# Point mutations in a minibinder against a Chloroflexota C_GCAxxG_C_C family protein

Target, a C_GCAxxG_C_C family protein from Chloroflexota: MGDLQSFKAATVLAGGVARRGETCGALLGALMGLGLASGREKMEDTGQYRQAMEPAQRIAQRFQEEIQARFDTELPGDTTLCRDLQAAIYGRGYDMNNPDDYKAFLEAGGHSDKGCPLVCGIAARVAGEELIE

Starting minibinder, 94 residues: NNFDKLSKKEQKLEMADFLEDVLNVTLDFVKENKGNFSNFELVKHIVKWVDERSDKISEKSKTLLLIAIIIFGSTENVTMFIFAIKQVIKQLRQ

A model of the two together, with the target as the first chain:
């Protein structure tokens, strides 16, 4: 059972990959969970690679679409970047390494049930639907 | 076990019941420790509770929990963990 190791490994994905505003950590966490369930164990197993990649691509696409629908917003292109999600949800991106920006993020409702917790719920739900459907 | 013999709807409801149990275990741990615990301590508690019951829990249920645990690790916030579980429960029960 590697659940504890997976929890530890995910630490550095916070803030859009090492706090850089890159890919959303909630999406990455959902995709890692999929990968642990269905990822390939040998590099030459291209069949297992495809079996894992197809639902992973649908998860990323549906995540992006459901963020737009749930927050009544538009995202540029196919982005799943934390900074782009923040801009669409809160009106701006935040530098999580800057204490003033972090405070502004919290004041904008970053940890409220209409902010990042809802984003995490969407990621988990979309990934869960792919795994059980 | 009978999980694989259940209808799709019954399987979803059983997975939702499991995740609700995990949610209750989480809330009890938070209450018992009066909020004084690390995120890692909470995850260890949940994993131990699951391991003790592993033969009675479907693999799909364990995977759904794993997704929530990894999201918890990548977002550093117990509220995000709780919301992830709640959203999956909601979907499973509709």
């Amino acid at each position: 059972m590697g659940d504890l190791q997976s929890f530890k490994a995910a630490t550095v994905l916070a803030g859009g990959v090492a706090r850089r505003g890159e890919t959303c950590g909630a999406l990455l966490g959902a995709l890692m969970g999929l990968g642990l369930a269905s990822g390939r164990e040998k590099m030459e197993d291209t069949g297992q690679y495809r079996q894992a990649m197809e639902p992973a691509q649908r998860i990323a696409q549906r995540f992006q679409e459901e963020i737009q629908a749930r927050f009544d917003t538009e995202l540029p292109g196919d982005t799943t970047l934390c900074r782009d999600l923040q801009a669409a949800i809160y009106g701006r991106g935040y530098d999580m390494n800057n204490p003033d920006d972090y405070k502004a993020f919290l004041e904008a409702g970053g940890h409220s049930d209409k902010g990042c917790p809802l984003v995490c719920g969407i990621a988990a739900r979309v990934a869960g639907e792919e795994l059980i459907e | 076990n009978n999980f694989d013999k259940l209808s799709k709807k019954e399987q979803k409801l059983e997975m939702a019941d499991f995740l609700e149990d995990v949610l209750n275990v989480t809330l009890d741990f938070v209450k018992e420790n009066k909020g004084n615990f690390s995120n890692f301590e909470l995850v260890k508690h949940i994993v131990k509770w699951v391991d003790e019951r592993s033969d009675k829990i479907s693999e799909k249920s364990k995977t759904l929990l794993l997704i929530a645990i990894i999201i918890f690790g990548s977002t550093e916030n117990v509220t995000m963990f709780i919301f992830a579980i709640k959203q999956v429960i909601k979907q499973l029960r509709q």

The site was mostly helical. Binder helix 3 lay across small target residues, including Ala26, Gly29, Ala30, Gly33, Cys120 and Ala124. Binder helix 2 covered target Leu4 and Phe7, helix 4 ran past target Pro117 and Arg125, and helix 1 met target Ile132. All structures and binding effects described here were predicted by computation, and none was measured in a laboratory.

Mutant 1. Changing binder Leu64 to Ile was computed to be neutral, and the starting design remained the running best. This helix 3 side chain traded contact with target Gly128 for contact with Ile132, apparently an even exchange.

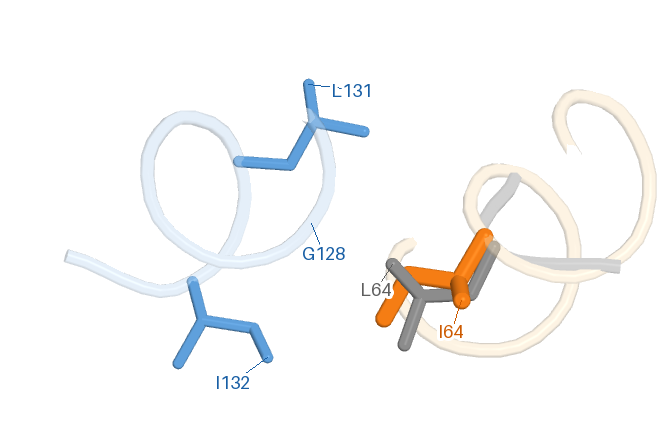
Leu64 to Ile, with the old side chain in gray, the new one in orange, and target Gly128, Leu131 and Ile132 in blue. Here and below, any dashes link polar atoms that lie close in one sampled model; the text goes by what most predictions agree on, which may be fewer bonds.

Mutant 2. Binder Ile70 to His, in helix 3, was superior by the score and became the running best. Histidine kept the contacts with target Ser6, Gly29 and Met32, reached Gly33 and Leu36, and hydrogen-bonded to Ser6. Binder helix 2 also picked up target Met1. These additions may have outweighed a few contacts lost elsewhere.

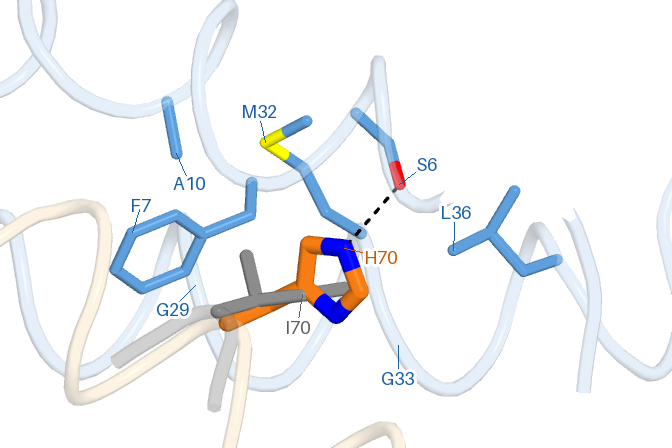
Ile70 to His, with target Ser6, Gly29, Met32, Gly33 and Leu36.

Mutant 3. Binder Phe83 to Tyr, in helix 4, was expected to make little difference and was not kept. Both rings lay against target Asp113, Pro117 and Leu118, and the added hydroxyl found no new partner.

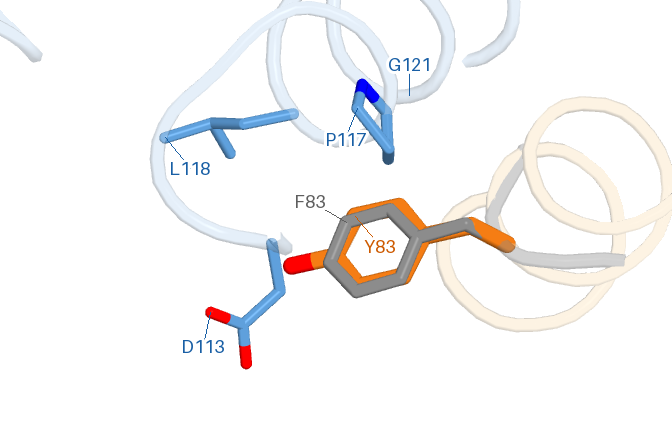
Phe83 to Tyr, beside target Asp113, Pro117 and Leu118.

Mutant 4. In binder helix 2, Asn39 to Met was computed to be unfavorable. Asparagine had rested against target Phe7, whereas methionine only grazed it, and helices 3 and 4 also lost some packing. The more hydrophobic side chain apparently fitted less well.

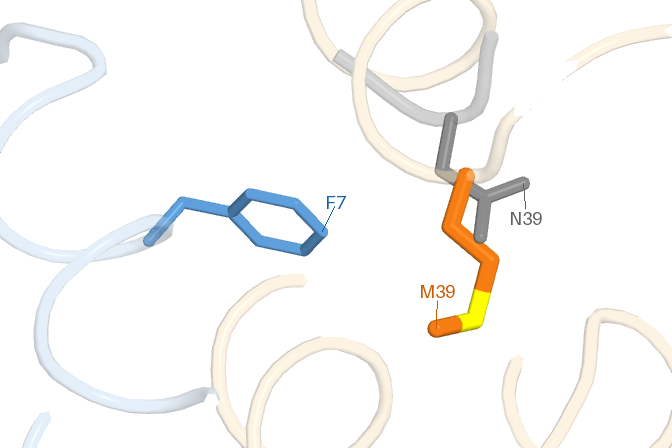
Asn39 to Met, next to target Phe7.

Mutant 5. Binder Thr75 to Leu, in the loop after helix 3, was expected to help and joined His70 in the running best. Both residues touched target Cys120, but the larger, nonpolar leucine may have covered it better. Farther away, binder Phe3 gained contact with target Ile132 and binder Lys12 formed a salt bridge with target Glu129, so the benefit may not have been purely local.

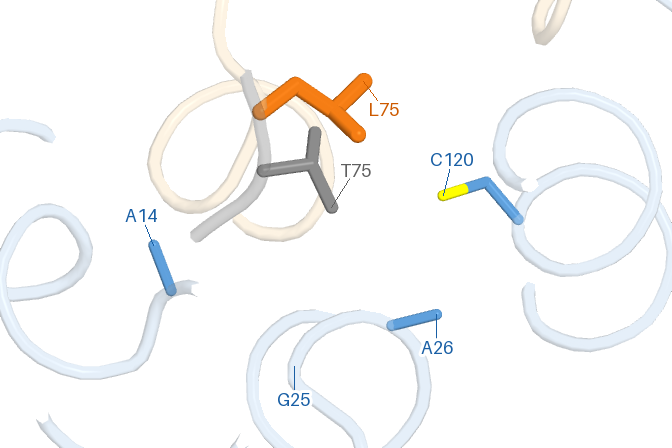
Thr75 to Leu, with target Ala14, Gly25, Ala26 and Cys120.

Mutant 6. Binder Ile71 to Tyr together with Ser74 to Thr, both in helix 3, was far inferior to the running best by the score. Tyrosine lost isoleucine's contacts with target Ala26, Gly29, Ala30 and Ala123, suggesting that the ring was too bulky. Threonine reached target Ala10 but lacked serine's hydrogen bond to the Gly25 backbone. Neither mutation was tested alone.

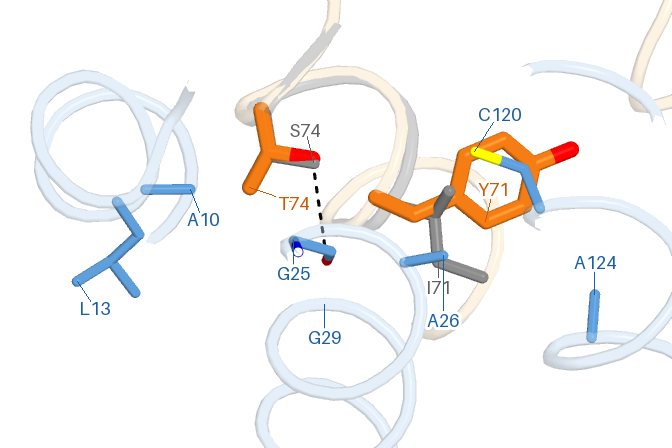
Ile71 to Tyr and Ser74 to Thr, with target Gly25, Ala26, Gly29, Cys120 and Ala124.

Mutant 7. Changing binder Gln11 to Val, in helix 1, was expected to hurt. Glutamine had lain against target Ile132, which the shorter valine scarcely reached. Binder Phe3 also left that residue, and binder Lys12 lost its salt bridge, which probably added to the cost.

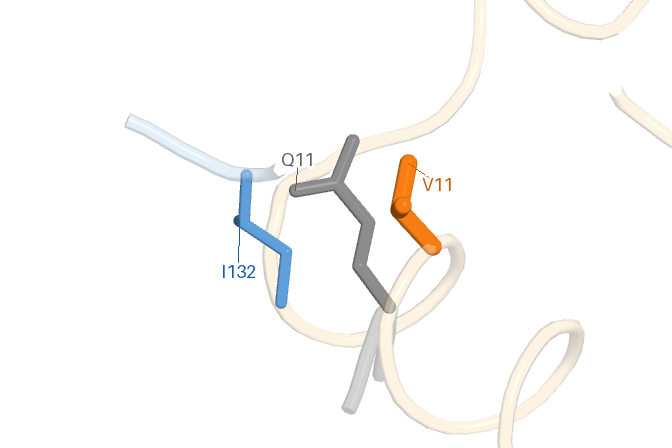
Gln11 to Val, near target Ile132.

Mutant 8. Binder Ile67 to Leu, in helix 3, was computed to be strongly unfavorable. The side chain kept target Ala30, Gly33 and Ala127 but exchanged Ala124 for Leu34 and Leu131. Binder Leu66 and His70 both lost contact with target Gly33. Since the two side chains are equal in size, branching probably determined how closely the helix could settle.

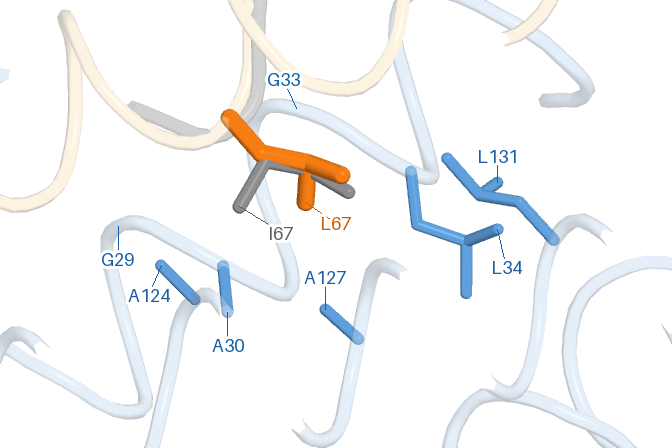
Ile67 to Leu, among target Ala30, Gly33, Leu34, Ala124, Ala127 and Leu131.

Mutant 9. The combination of binder Met15 to Ile in helix 1 and Leu65 to Arg in helix 3 was expected to hurt greatly. Residue 15 still touched target Ile132, while residue 65 replaced packing against target Met1 with a salt bridge to Asp3. Binder helix 2 lost contacts with target Met1, Leu4 and Phe7. The lost nonpolar packing may have outweighed the charge pair, though neither mutation could be singled out.

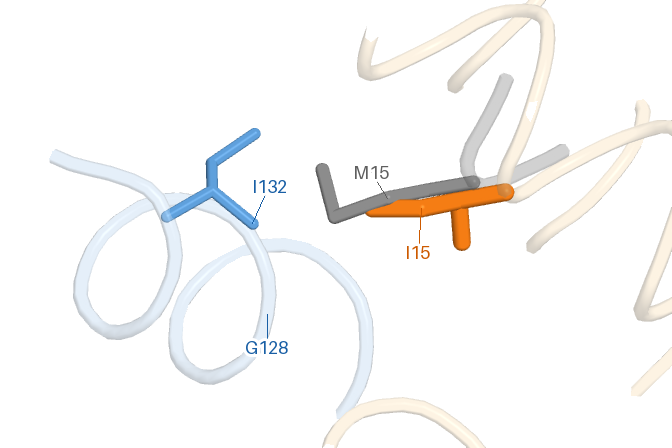
Met15 to Ile, with target Gly128 and Ile132.

Mutant 10. Binder Phe3 to Ile, in the N-terminal loop, was inferior by the score. The ring had reached target Ile132, whereas isoleucine made no lasting contact with the target, presumably because it was too short.

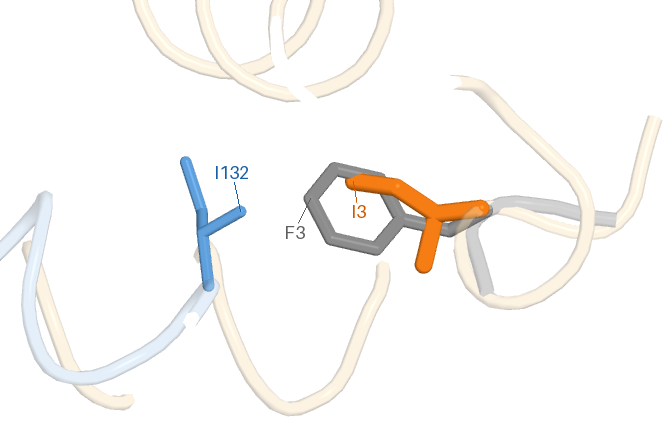
Phe3 to Ile, shown with target Ile132.

Mutant 11. In binder helix 4, Met80 to Thr with Gln91 to Glu was computed to be unfavorable. Threonine retained target Pro117 but lost methionine's reach to His111 and Cys116. Glutamate formed a salt bridge with target Arg125 in place of a hydrogen bond and lost contact with Ile122. Reduced packing at either position could have been responsible.

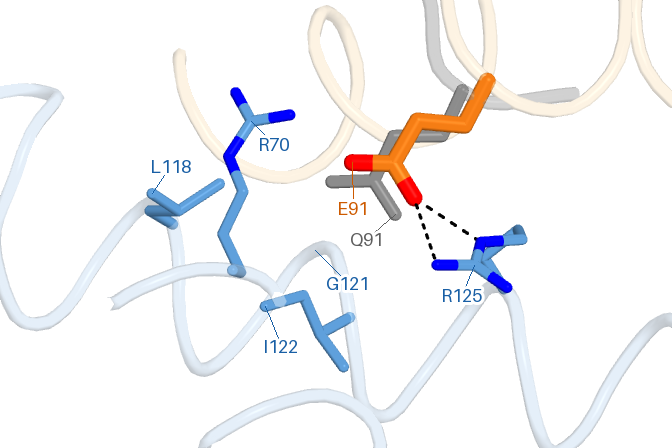
Gln91 to Glu, with target Arg70, Ile122 and Arg125.

Mutant 12. Pairing binder Ile67 to Leu with Phe72 to Asp, both in helix 3, gave a mutant far inferior by the score. Leucine again lost target Ala124, and aspartate gave up the aromatic contact with target Phe7 without finding another. Leu67 had been very costly alone, so the effect of Asp72 remained uncertain.

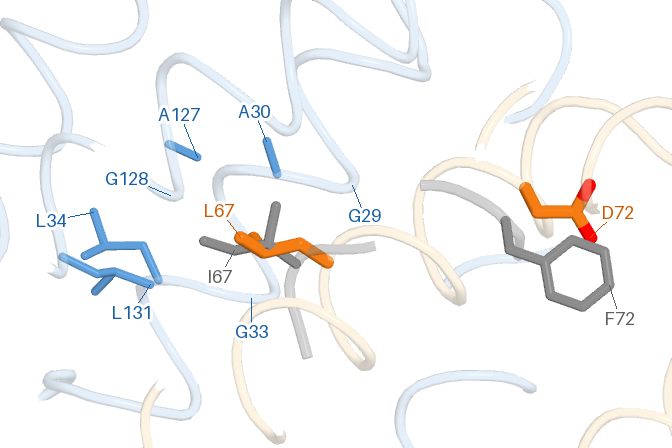
Ile67 to Leu and Phe72 to Asp, with target Ala30, Gly33 and Ala127.

Mutant 13. Binder Ile71 to His was expected to hurt substantially. Histidine hydrogen-bonded to the backbone of target Cys120 but lost Ala30 and Ala123, and binder Ser74 lost its hydrogen bond to target Gly25. As in the tyrosine mutant, a ring bearing polar atoms seemed ill suited to this close, nonpolar patch.

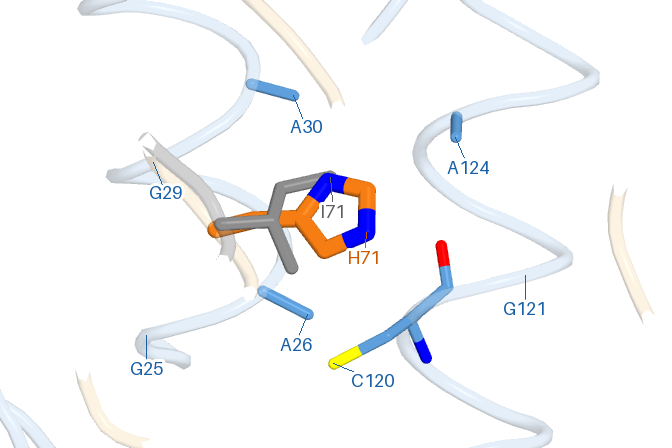
Ile71 to His, among target Ala26, Gly29, Ala30, Cys120 and Ala124.

Mutant 14. In binder helix 1, Lys8 to His was computed to be unfavorable. A salt bridge with target Glu133 gave way to packing against Ile132, and binder Gln91 lost its hydrogen bond to target Arg125. The shorter, mostly neutral histidine was probably a poorer partner for the acidic end of the target.

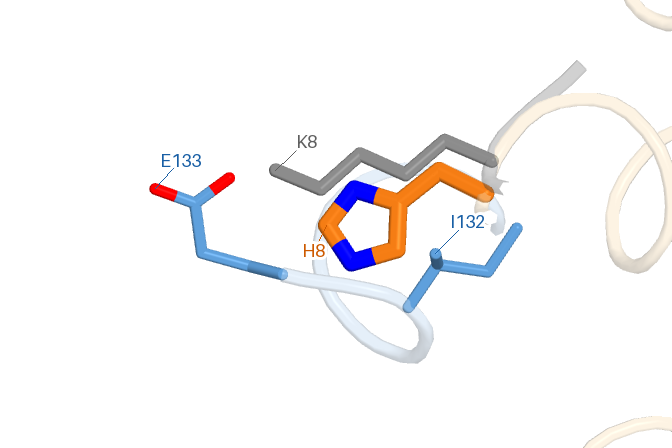
Lys8 to His, beside target Ile132 and Glu133.

Mutant 15. Binder His70 to Ile together with Phe83 to Leu was superior by the score and became the running best. The restored isoleucine gave up the hydrogen bond to target Ser6 and contact with Gly33 and Leu36. Leucine kept target Asp113 and Pro117 but lost Ser112. Elsewhere, binder Leu64, Leu66 and Ser74 gained target Ala124, Asp3 and Leu13, respectively, while helix 2 lost some packing. The contacts did not clearly explain the gain. Histidine had earlier been favored over isoleucine, but Leu83 was never tested alone, so the credit belonged to the pair.

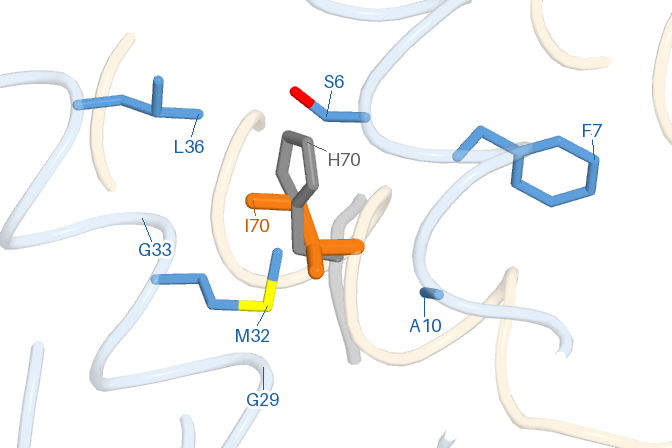
His70 to Ile, with target Ser6, Gly29, Met32, Gly33 and Leu36.

Mutant 16. Changing binder Gln91 to Arg was expected to hurt. Arginine still touched target Arg125 but lost the hydrogen bond to it and the contact with Ile122. Its positive charge sat near target Arg70 and Arg125, making repulsion a likely cause.

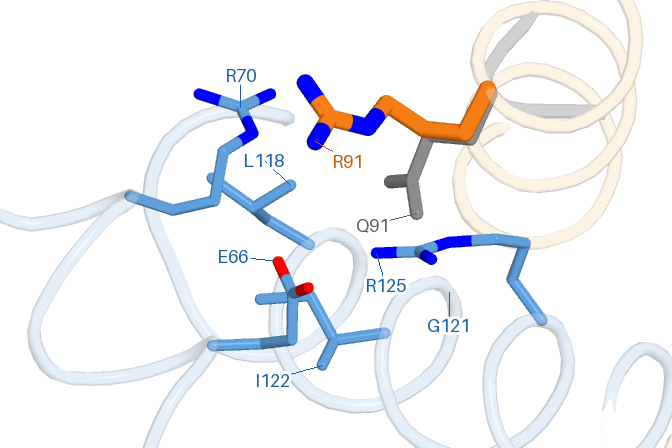
Gln91 to Arg, with target Arg70, Ile122 and Arg125.

Mutant 15 was the best design overall and was far superior to the start by the score. Position 70 had returned to isoleucine, so it differed from the start only by Thr75 to Leu and Phe83 to Leu.

Final sequence: NNFDKLSKKEQKLEMADFLEDVLNVTLDFVKENKGNFSNFELVKHIVKWVDERSDKISEKSKTLLLIAIIIFGSLENVTMFILAIKQVIKQLRQ

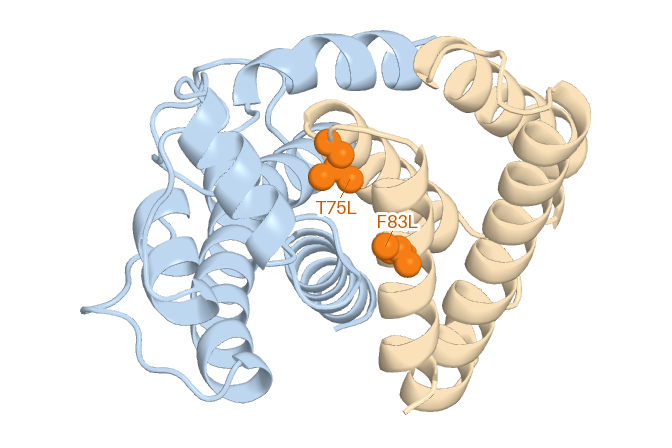
The final complex, with the target in pale blue, the binder in pale orange, and side chains that differ from the start as orange spheres.

The predictions favored a binder whose helix 3 fitted closely against the target's glycine- and alanine-rich surface, with isoleucine at binder positions 67 and 71. Leucine was preferred to threonine at 75, beside target Cys120. Other binder positions were more permissive: 64 accepted Leu or Ile, 70 accepted His or Ile, and 83 accepted Phe or Tyr, with Leu83 and Ile70 together in the best design.

Around this core, the favored designs kept binder Phe3 and Gln11 long enough to reach target Ile132, binder Lys8 and Lys12 near the target's acidic end, and binder Asn39 and Phe72 against target Phe7. In helix 4, they kept the long Met80 by target His111 and the neutral, hydrogen-bonding Gln91 by target Arg125. The evidence for Phe72 and Met80 came only from double mutants. The predictions argued against altered branching at binder position 67, rings at 71, shorter side chains facing target Ile132 at 3, 8 and 11, and positive charge at 91. A new hydrogen bond or salt bridge was often not enough when nonpolar packing was lost with it.